A nanobody against RuvC, mutation by mutation

The starting design is a nanobody that sits against RuvC, a nuclease that resolves Holliday junctions, mainly through its CDR2 loop, with help from CDR1.

Target sequence: MRLLGLDPGLRITGWGVIEVTGNRIGHVADGVVRSDDRLSLAARLAQLHGGIVAVLKAYEPVEAAVEETFVNRNPASTLKLGQARGAVMLAPALAGLVVAEYQPSVVKKAVVGTGGAAKDQVGMMIRTLLPGATLETADAADALAIAICHAHYRAGALSLALARAGGGR

Starting nanobody: QVQLQESGGGLVQAGGSLRLSCAVSGITDPFDIMYWYRQAPGKQRELVAIILLGGLTTYADSAKGRFTISRDNTKNTVYLQMDNLKPEDTAVYYCNAKRDDVSYWGQGTQVTVSS

The two are predicted to dock like this:
Amino acid sequence: MRLLGLDPGLRITGWGVIEVTGNRIGHVADGVVRSDDRLSLAARLAQLHGGIVAVLKAYEPVEAAVEETFVNRNPASTLKLGQARGAVMLAPALAGLVVAEYQPSVVKKAVVGTGGAAKDQVGMMIRTLLPGATLETADAADALAIAICHAHYRAGALSLALARAGGGR
Amino acid sequence: QVQLQESGGGLVQAGGSLRLSCAVSGITDPFDIMYWYRQAPGKQRELVAIILLGGLTTYADSAKGRFTISRDNTKNTVYLQMDNLKPEDTAVYYCNAKRDDVSYWGQGTQVTVSS
Repeated sequence: MRLLGLDPGLRITGWGVIEVTGNRIGHVADGVVRSDDRLSLAARLAQLHGGIVAVLKAYEPVEAAVEETFVNRNPASTLKLGQARGAVMLAPALAGLVVAEYQPSVVKKAVVGTGGAAKDQVGMMIRTLLPGATLETADAADALAIAICHAHYRAGALSLALARAGGGR
Repeated sequence: QVQLQESGGGLVQAGGSLRLSCAVSGITDPFDIMYWYRQAPGKQRELVAIILLGGLTTYADSAKGRFTISRDNTKNTVYLQMDNLKPEDTAVYYCNAKRDDVSYWGQGTQVTVSS
């Protein structure tokens, strides 16, 4: 099965697709979607969304994951990141995929064994785990790390979603 | 204190199988990531397989389809099942783990595959 990891950003959104066969993981593809900062916010969000739609069509993942974000001290930057994240998440959601969310420390622990790892440690570990990865930018490495994190935790995330659906009755 | 000890190596004919073990002692929490490496005579040490604490695995191209890494956290042991062995698999096999910027290595176990 193929899993999509997403690292949203208004200017650059990272994406990564991995293959999972039993407990084995492998690289399928990775890259970024960029928006043009000369365009309106709405047009930039459409560029991000459209780019992720293209990734979904090309690689046909069955589940998606994104990193959770937290409020920073700049309210305008936080809002724009949230808008970008929404546009990016909407693509897999409209395609009928589960979109799981993970905290940054959980993603780092899944890939490098500690939640406090520096960002360069994540990229180095991704190159080791997925030697076919191109890693144009750190955003693509982070997106692959999010996909691996989802591969690790997806059984628990799916169980919780099923429990909520069943428990409503 | 932390010790990694490999076992299960030996001489085997081409097409045969071996199961290597790496027993870990001196820790209370399992390592999150465990590695198998090998070093053939005259070559650099190379990665063979990785297993994450959650059981996810990845393999070097030379190992794919023939080798299987697994772990038993109750025994604090990591395994490498090697099937359809070839003479080019002849090497010393090492298990490895990292924690707090320290790399821990076993002594290695010799695998010799005769044609």

Numbering is sequential along each chain, not by an antibody scheme. The nanobody's T57 makes backbone hydrogen bonds with RuvC's N23 and I25, at a short strand, while its I33, Y35, I50, L52 and L56 cover a largely hydrophobic patch on nearby helices. All structures and binding effects here are computed from modelled interfaces, not measured.

Round 1 tries T58->L. The nanobody's threonine rests against RuvC's L129 and hydrogen bonds to its backbone. Predicted binding is much weaker, and the variant has no reliable placement. Leucine is larger and lacks a hydroxyl, so it probably fits this small, partly polar site badly.

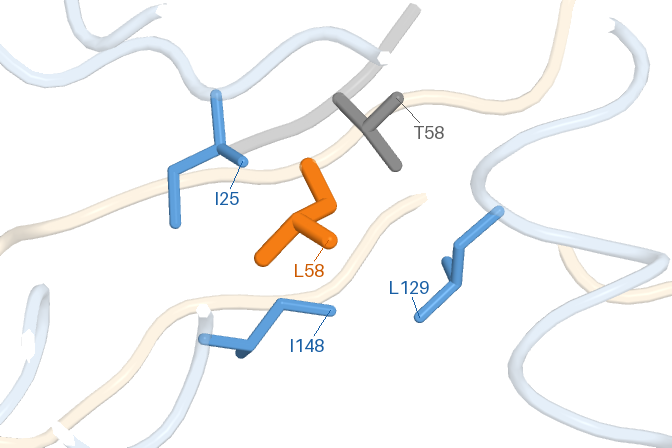
T58->L near RuvC's I25, L129 and I148, with the old side chain gray, the new one orange and target residues blue. Only one of the repeated predictions is pictured each time, with dashes for its possible hydrogen bonds; some don't hold up in repeat predictions, and the text doesn't count them.

Round 2 combines L52->I and T57->F. L52 touches RuvC's L129, and T57 bonds to its N23 and I25. The result is a large predicted loss. With no trustworthy pose, the contacts cannot say which mutation matters.

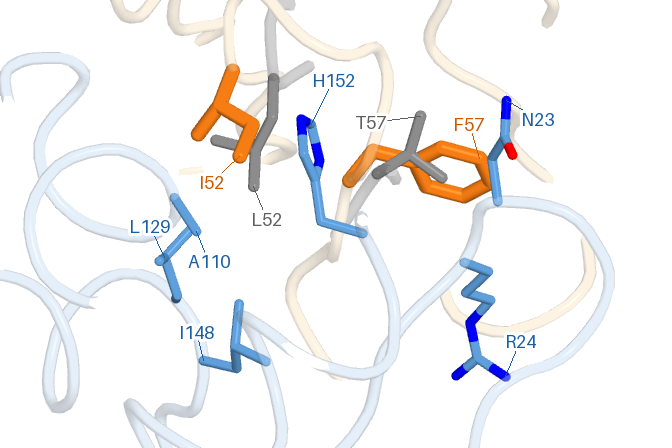
T57->F and L52->I, with RuvC's N23, R24 and L129.

Round 3 makes D32->Y, replacing an aspartate that forms a salt bridge with RuvC's K109 and touches its G113. This is predicted to strengthen binding, and the variant becomes the running best. The tyrosine lies against the target's K109, A110, G113 and H152 and hydrogen bonds to H152. That broader contact likely outweighs the salt bridge.

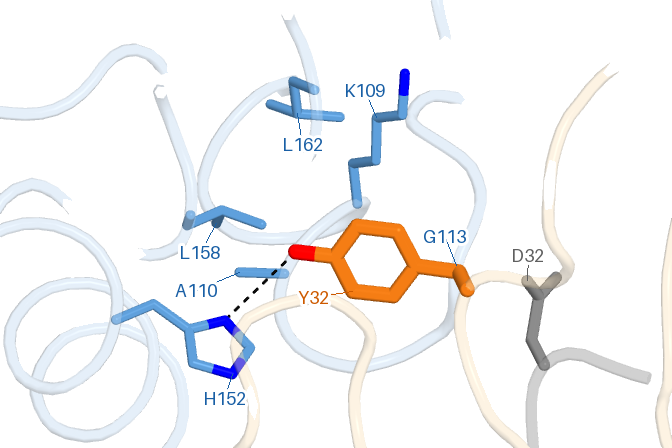
D32->Y beside RuvC's K109, A110, G113 and H152.

Round 4 brings D29->L and T57->W. D29 has no lasting contact with RuvC, while T57 bonds to the target's N23 and I25. Predicted binding is improved, and both mutations carry forward. W57 keeps the backbone bonds and lays its ring against RuvC's N23 and R24, while the nanobody's L29 stays off the interface. The pose shifts, so Y32 leaves the target's K109, A110 and G113, and L53 takes up K109 and G113. The added ring surface is a plausible cause, though neither mutation is tested alone.

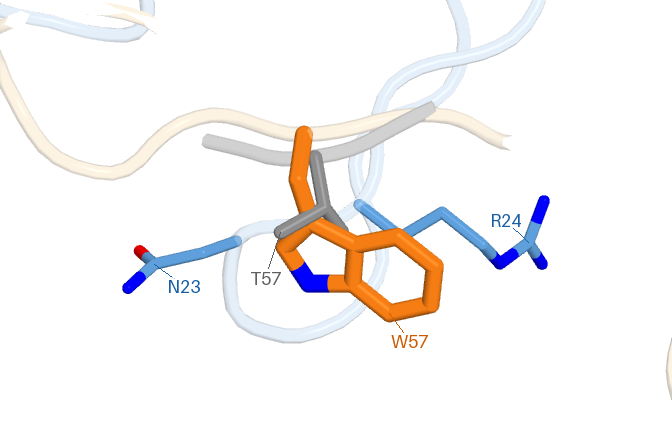
T57->W beside RuvC's N23 and R24.

Round 5 pairs I33->V with T58->S. I33 contacts RuvC's V112, G113 and M125, and T58 now bonds to the backbone of its I25 while touching L129. The variant is a far poorer predicted binder, with no dependable pose. Each mutation removes a methyl group, which may loosen a close fit.

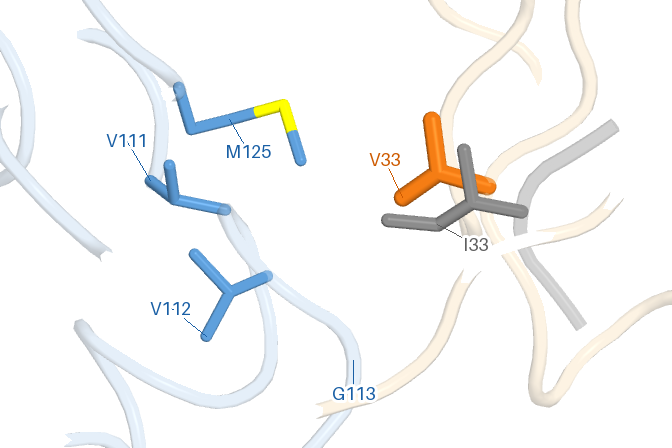
I33->V among RuvC's V112, G113 and M125.

Round 6 tests I33->L and I50->T, whose original side chains share RuvC's M125, with I50 also reaching its L129. Predicted binding is sharply reduced, and the placement is uncertain. Reshaping one side chain and making the other polar could spoil this hydrophobic patch.

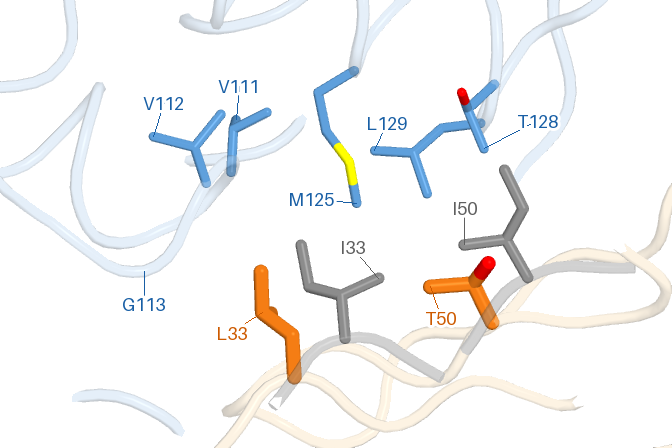
I33->L and I50->T, with RuvC's V112, M125 and L129.

Round 7 introduces L56->Y and Y59->H. L56 nestles among RuvC's N23, I25, I148, A151 and H152, and Y59 leans on its R24. Predicted binding is weaker. Y56 reaches the target's V20 and bonds to the A151 backbone but loses I148, while H59 only grazes R24. The ring may fill this hollow less well than leucine, though the histidine could also contribute.

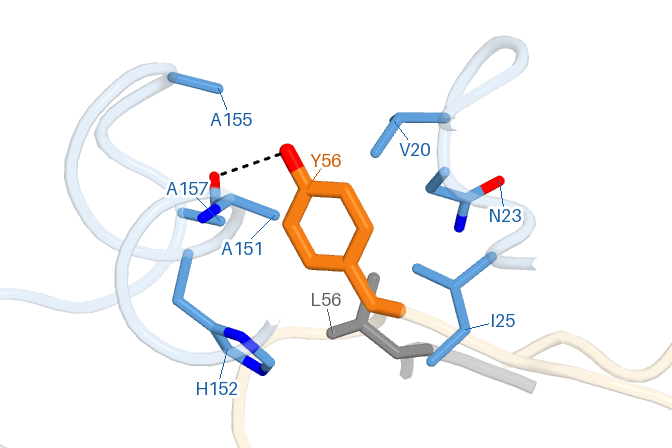
L56->Y among RuvC's V20, N23, I25, A151 and H152.

Round 8 tries Y59->R and D100->H. Y59 touches RuvC's R24, and D100, in CDR3, hydrogen bonds to its T114. The pair is predicted to weaken binding. R59 puts a positive charge near the target's R24, and H100 touches T114 without the hydrogen bond. Either could explain the loss.

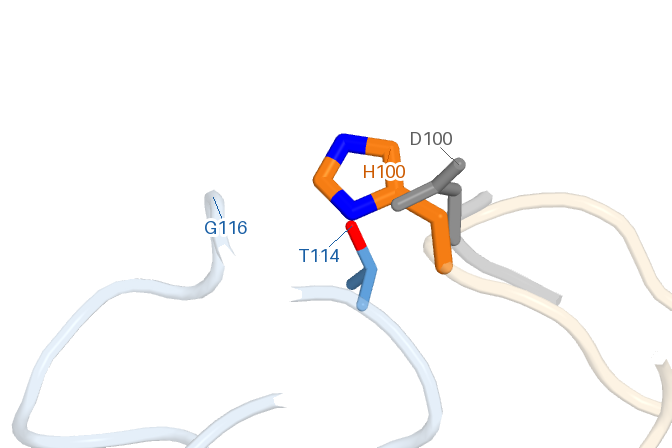
D100->H near RuvC's T114 and G116.

Round 9 makes L53->V and G55->I. L53 meets RuvC's K109 and G113, and G55 brushes its N23. A large predicted loss follows, without a credible pose. Glycine allows turn shapes that isoleucine resists, so the loop may be strained.

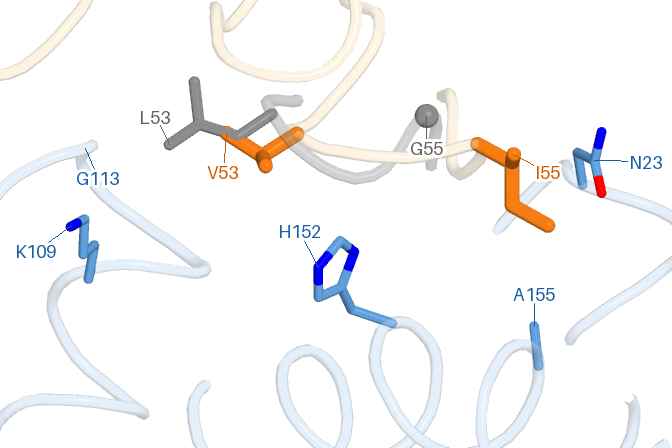
L53->V and G55->I, with RuvC's N23, K109 and G113.

Round 10 combines W57->Y and T58->A, both at residues that bond to the backbone of RuvC's I25. Predicted binding is much weaker. Y57 keeps the tryptophan's contacts, and A58 still touches the target's L129 but loses its hydrogen bond. The pose shifts, taking I33 off RuvC's M125. The missing bond is a reasonable suspect, though the smaller ring may matter too.

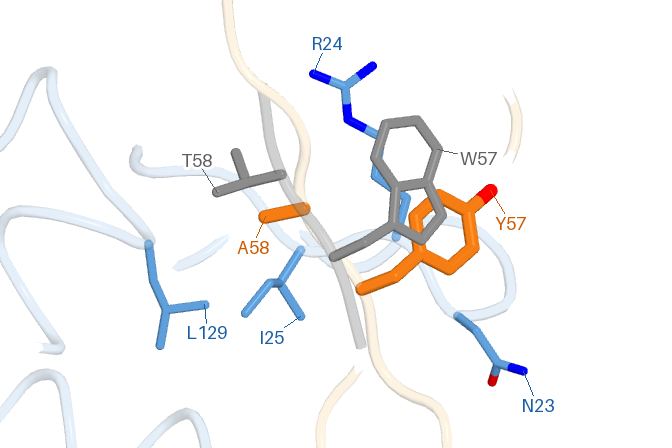
W57->Y and T58->A, with RuvC's N23, R24, I25 and L129.

Round 11 pairs L56->T with T58->Y, changing the leucine that reaches RuvC's I148 and the threonine between its I25 and L129. Predicted binding is greatly reduced, and no pose can be trusted. Threonine may underfill the first site while tyrosine crowds the second.

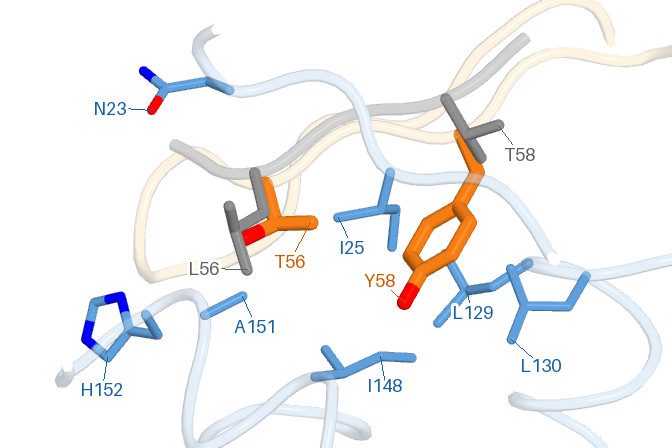
L56->T and T58->Y laid onto the earlier design's pose, with RuvC's I25, L129 and I148.

Round 12 tries L56->M and T58->M at those same sites. This is a much poorer predicted binder, with an unresolved placement. Methionine is hydrophobic but unbranched and has no hydroxyl, so greasiness alone seems insufficient.

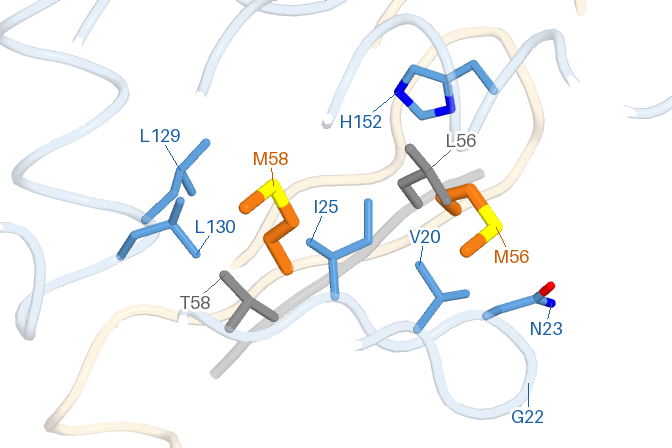
L56->M and T58->M, with RuvC's N23, I25, L129 and H152.

Round 13 tests G54->T and L56->A. G54 skims RuvC's H152, which L56 also contacts. The outcome is a large predicted loss, with no reliable pose. Alanine would leave much of the leucine's hollow empty, a possible cause.

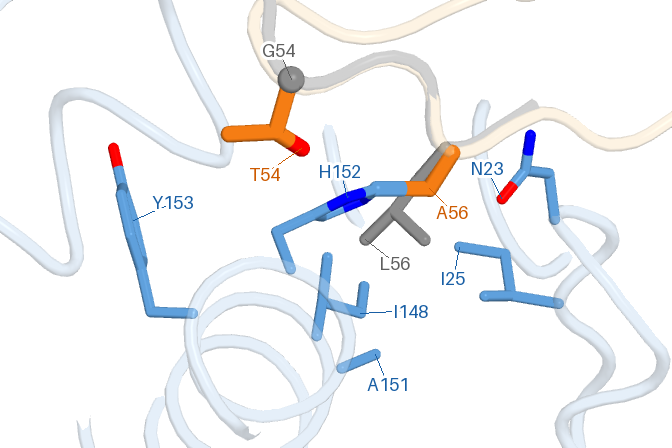
L56->A and G54->T, with RuvC's I25, I148, A151 and H152.

Round 14 makes I50->V and L56->I. I50 lies against RuvC's M125 and L129, and L56 against its I25, I148 and their neighbours. Predicted binding is far weaker, and the placement is doubtful. Both swaps are conservative, which suggests that exact shape matters at one or both sites.

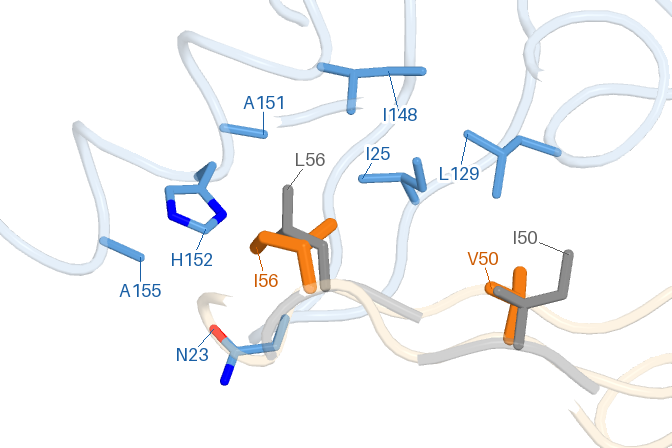
L56->I and I50->V, with RuvC's I25, L129, I148 and A151.

Round 15 combines G54->T with Y59->G, changing the glycine near RuvC's H152 and the tyrosine against its R24. The result is a large predicted gain and a new running best. T54 contacts the target's A110 and H152, while G59 makes no lasting contact. T58 adds a bond to RuvC's L129 backbone, although L53 lets go of K109 and D100 of T114. Threonine may fill a gap, and removing the tyrosine may let the loop settle, but their shares cannot be separated. G54->T also appeared in round 13, which points to L56->A as the likelier problem there.

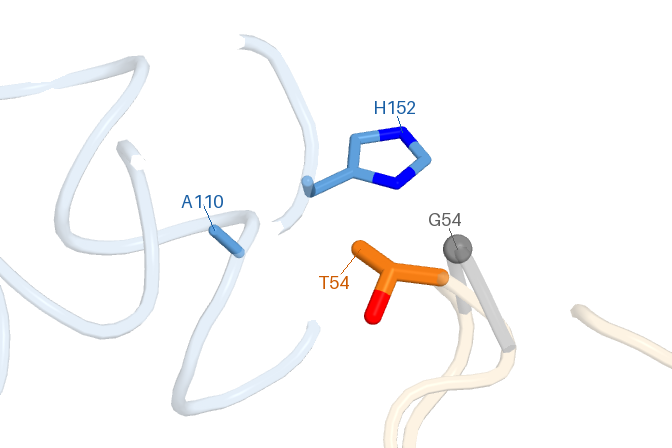
G54->T beside RuvC's A110 and H152.

Round 16 tries L52->R and L53->Y, replacing leucines that touch RuvC's L129 and G113 respectively. The pair is predicted to weaken binding greatly and gives no dependable pose. A charge against a hydrophobic surface, or the added bulk, could be responsible.

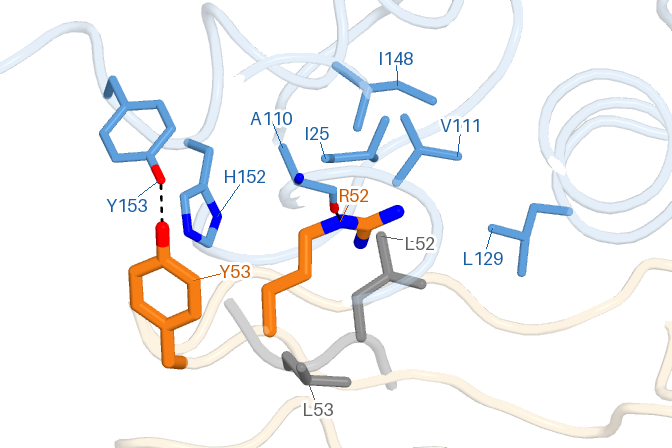
L52->R and L53->Y, with RuvC's A110, L129 and H152.

The best design overall comes from round 15 and carries D29->L, D32->Y, G54->T, T57->W and Y59->G. Its predicted binding is far stronger than the starting design's, and its interface is modelled with confidence.

Final nanobody: QVQLQESGGGLVQAGGSLRLSCAVSGITLPFYIMYWYRQAPGKQRELVAIILLTGLWTGADSAKGRFTISRDNTKNTVYLQMDNLKPEDTAVYYCNAKRDDVSYWGQGTQVTVSS

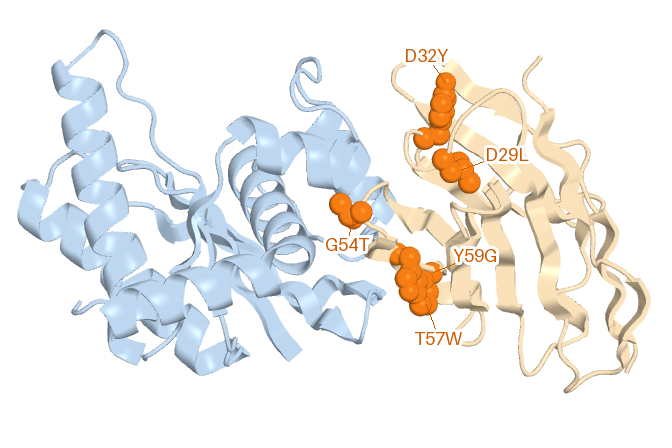
The final complex, with RuvC pale blue, the nanobody pale orange and side chains that differ from the start as orange spheres.

Against RuvC, the predictions favor a closely fitted, mostly hydrophobic CDR2 tied to the target's N23 and I25 by backbone bonds. On the nanobody, they favor tryptophan at 57 against RuvC's N23 and R24, threonine at 58 bonding to the I25 and L129 backbones, and leucine at 56 in the hollow by I148. I33, I50, L52 and L53 supply aliphatic cover from the target's V112 and G113 across to L129. Threonine at 54 with glycine at 59 is favored as a pair, and tyrosine at 32 helped early but is not among the final contacts.

The predictions argue against replacing L56 or T58, trimming or reshaping the aliphatic core, putting bulk at 55, and bringing positive charge near RuvC's R24 or L129. Of these warnings, only the one for T58 rests on a mutation tested alone.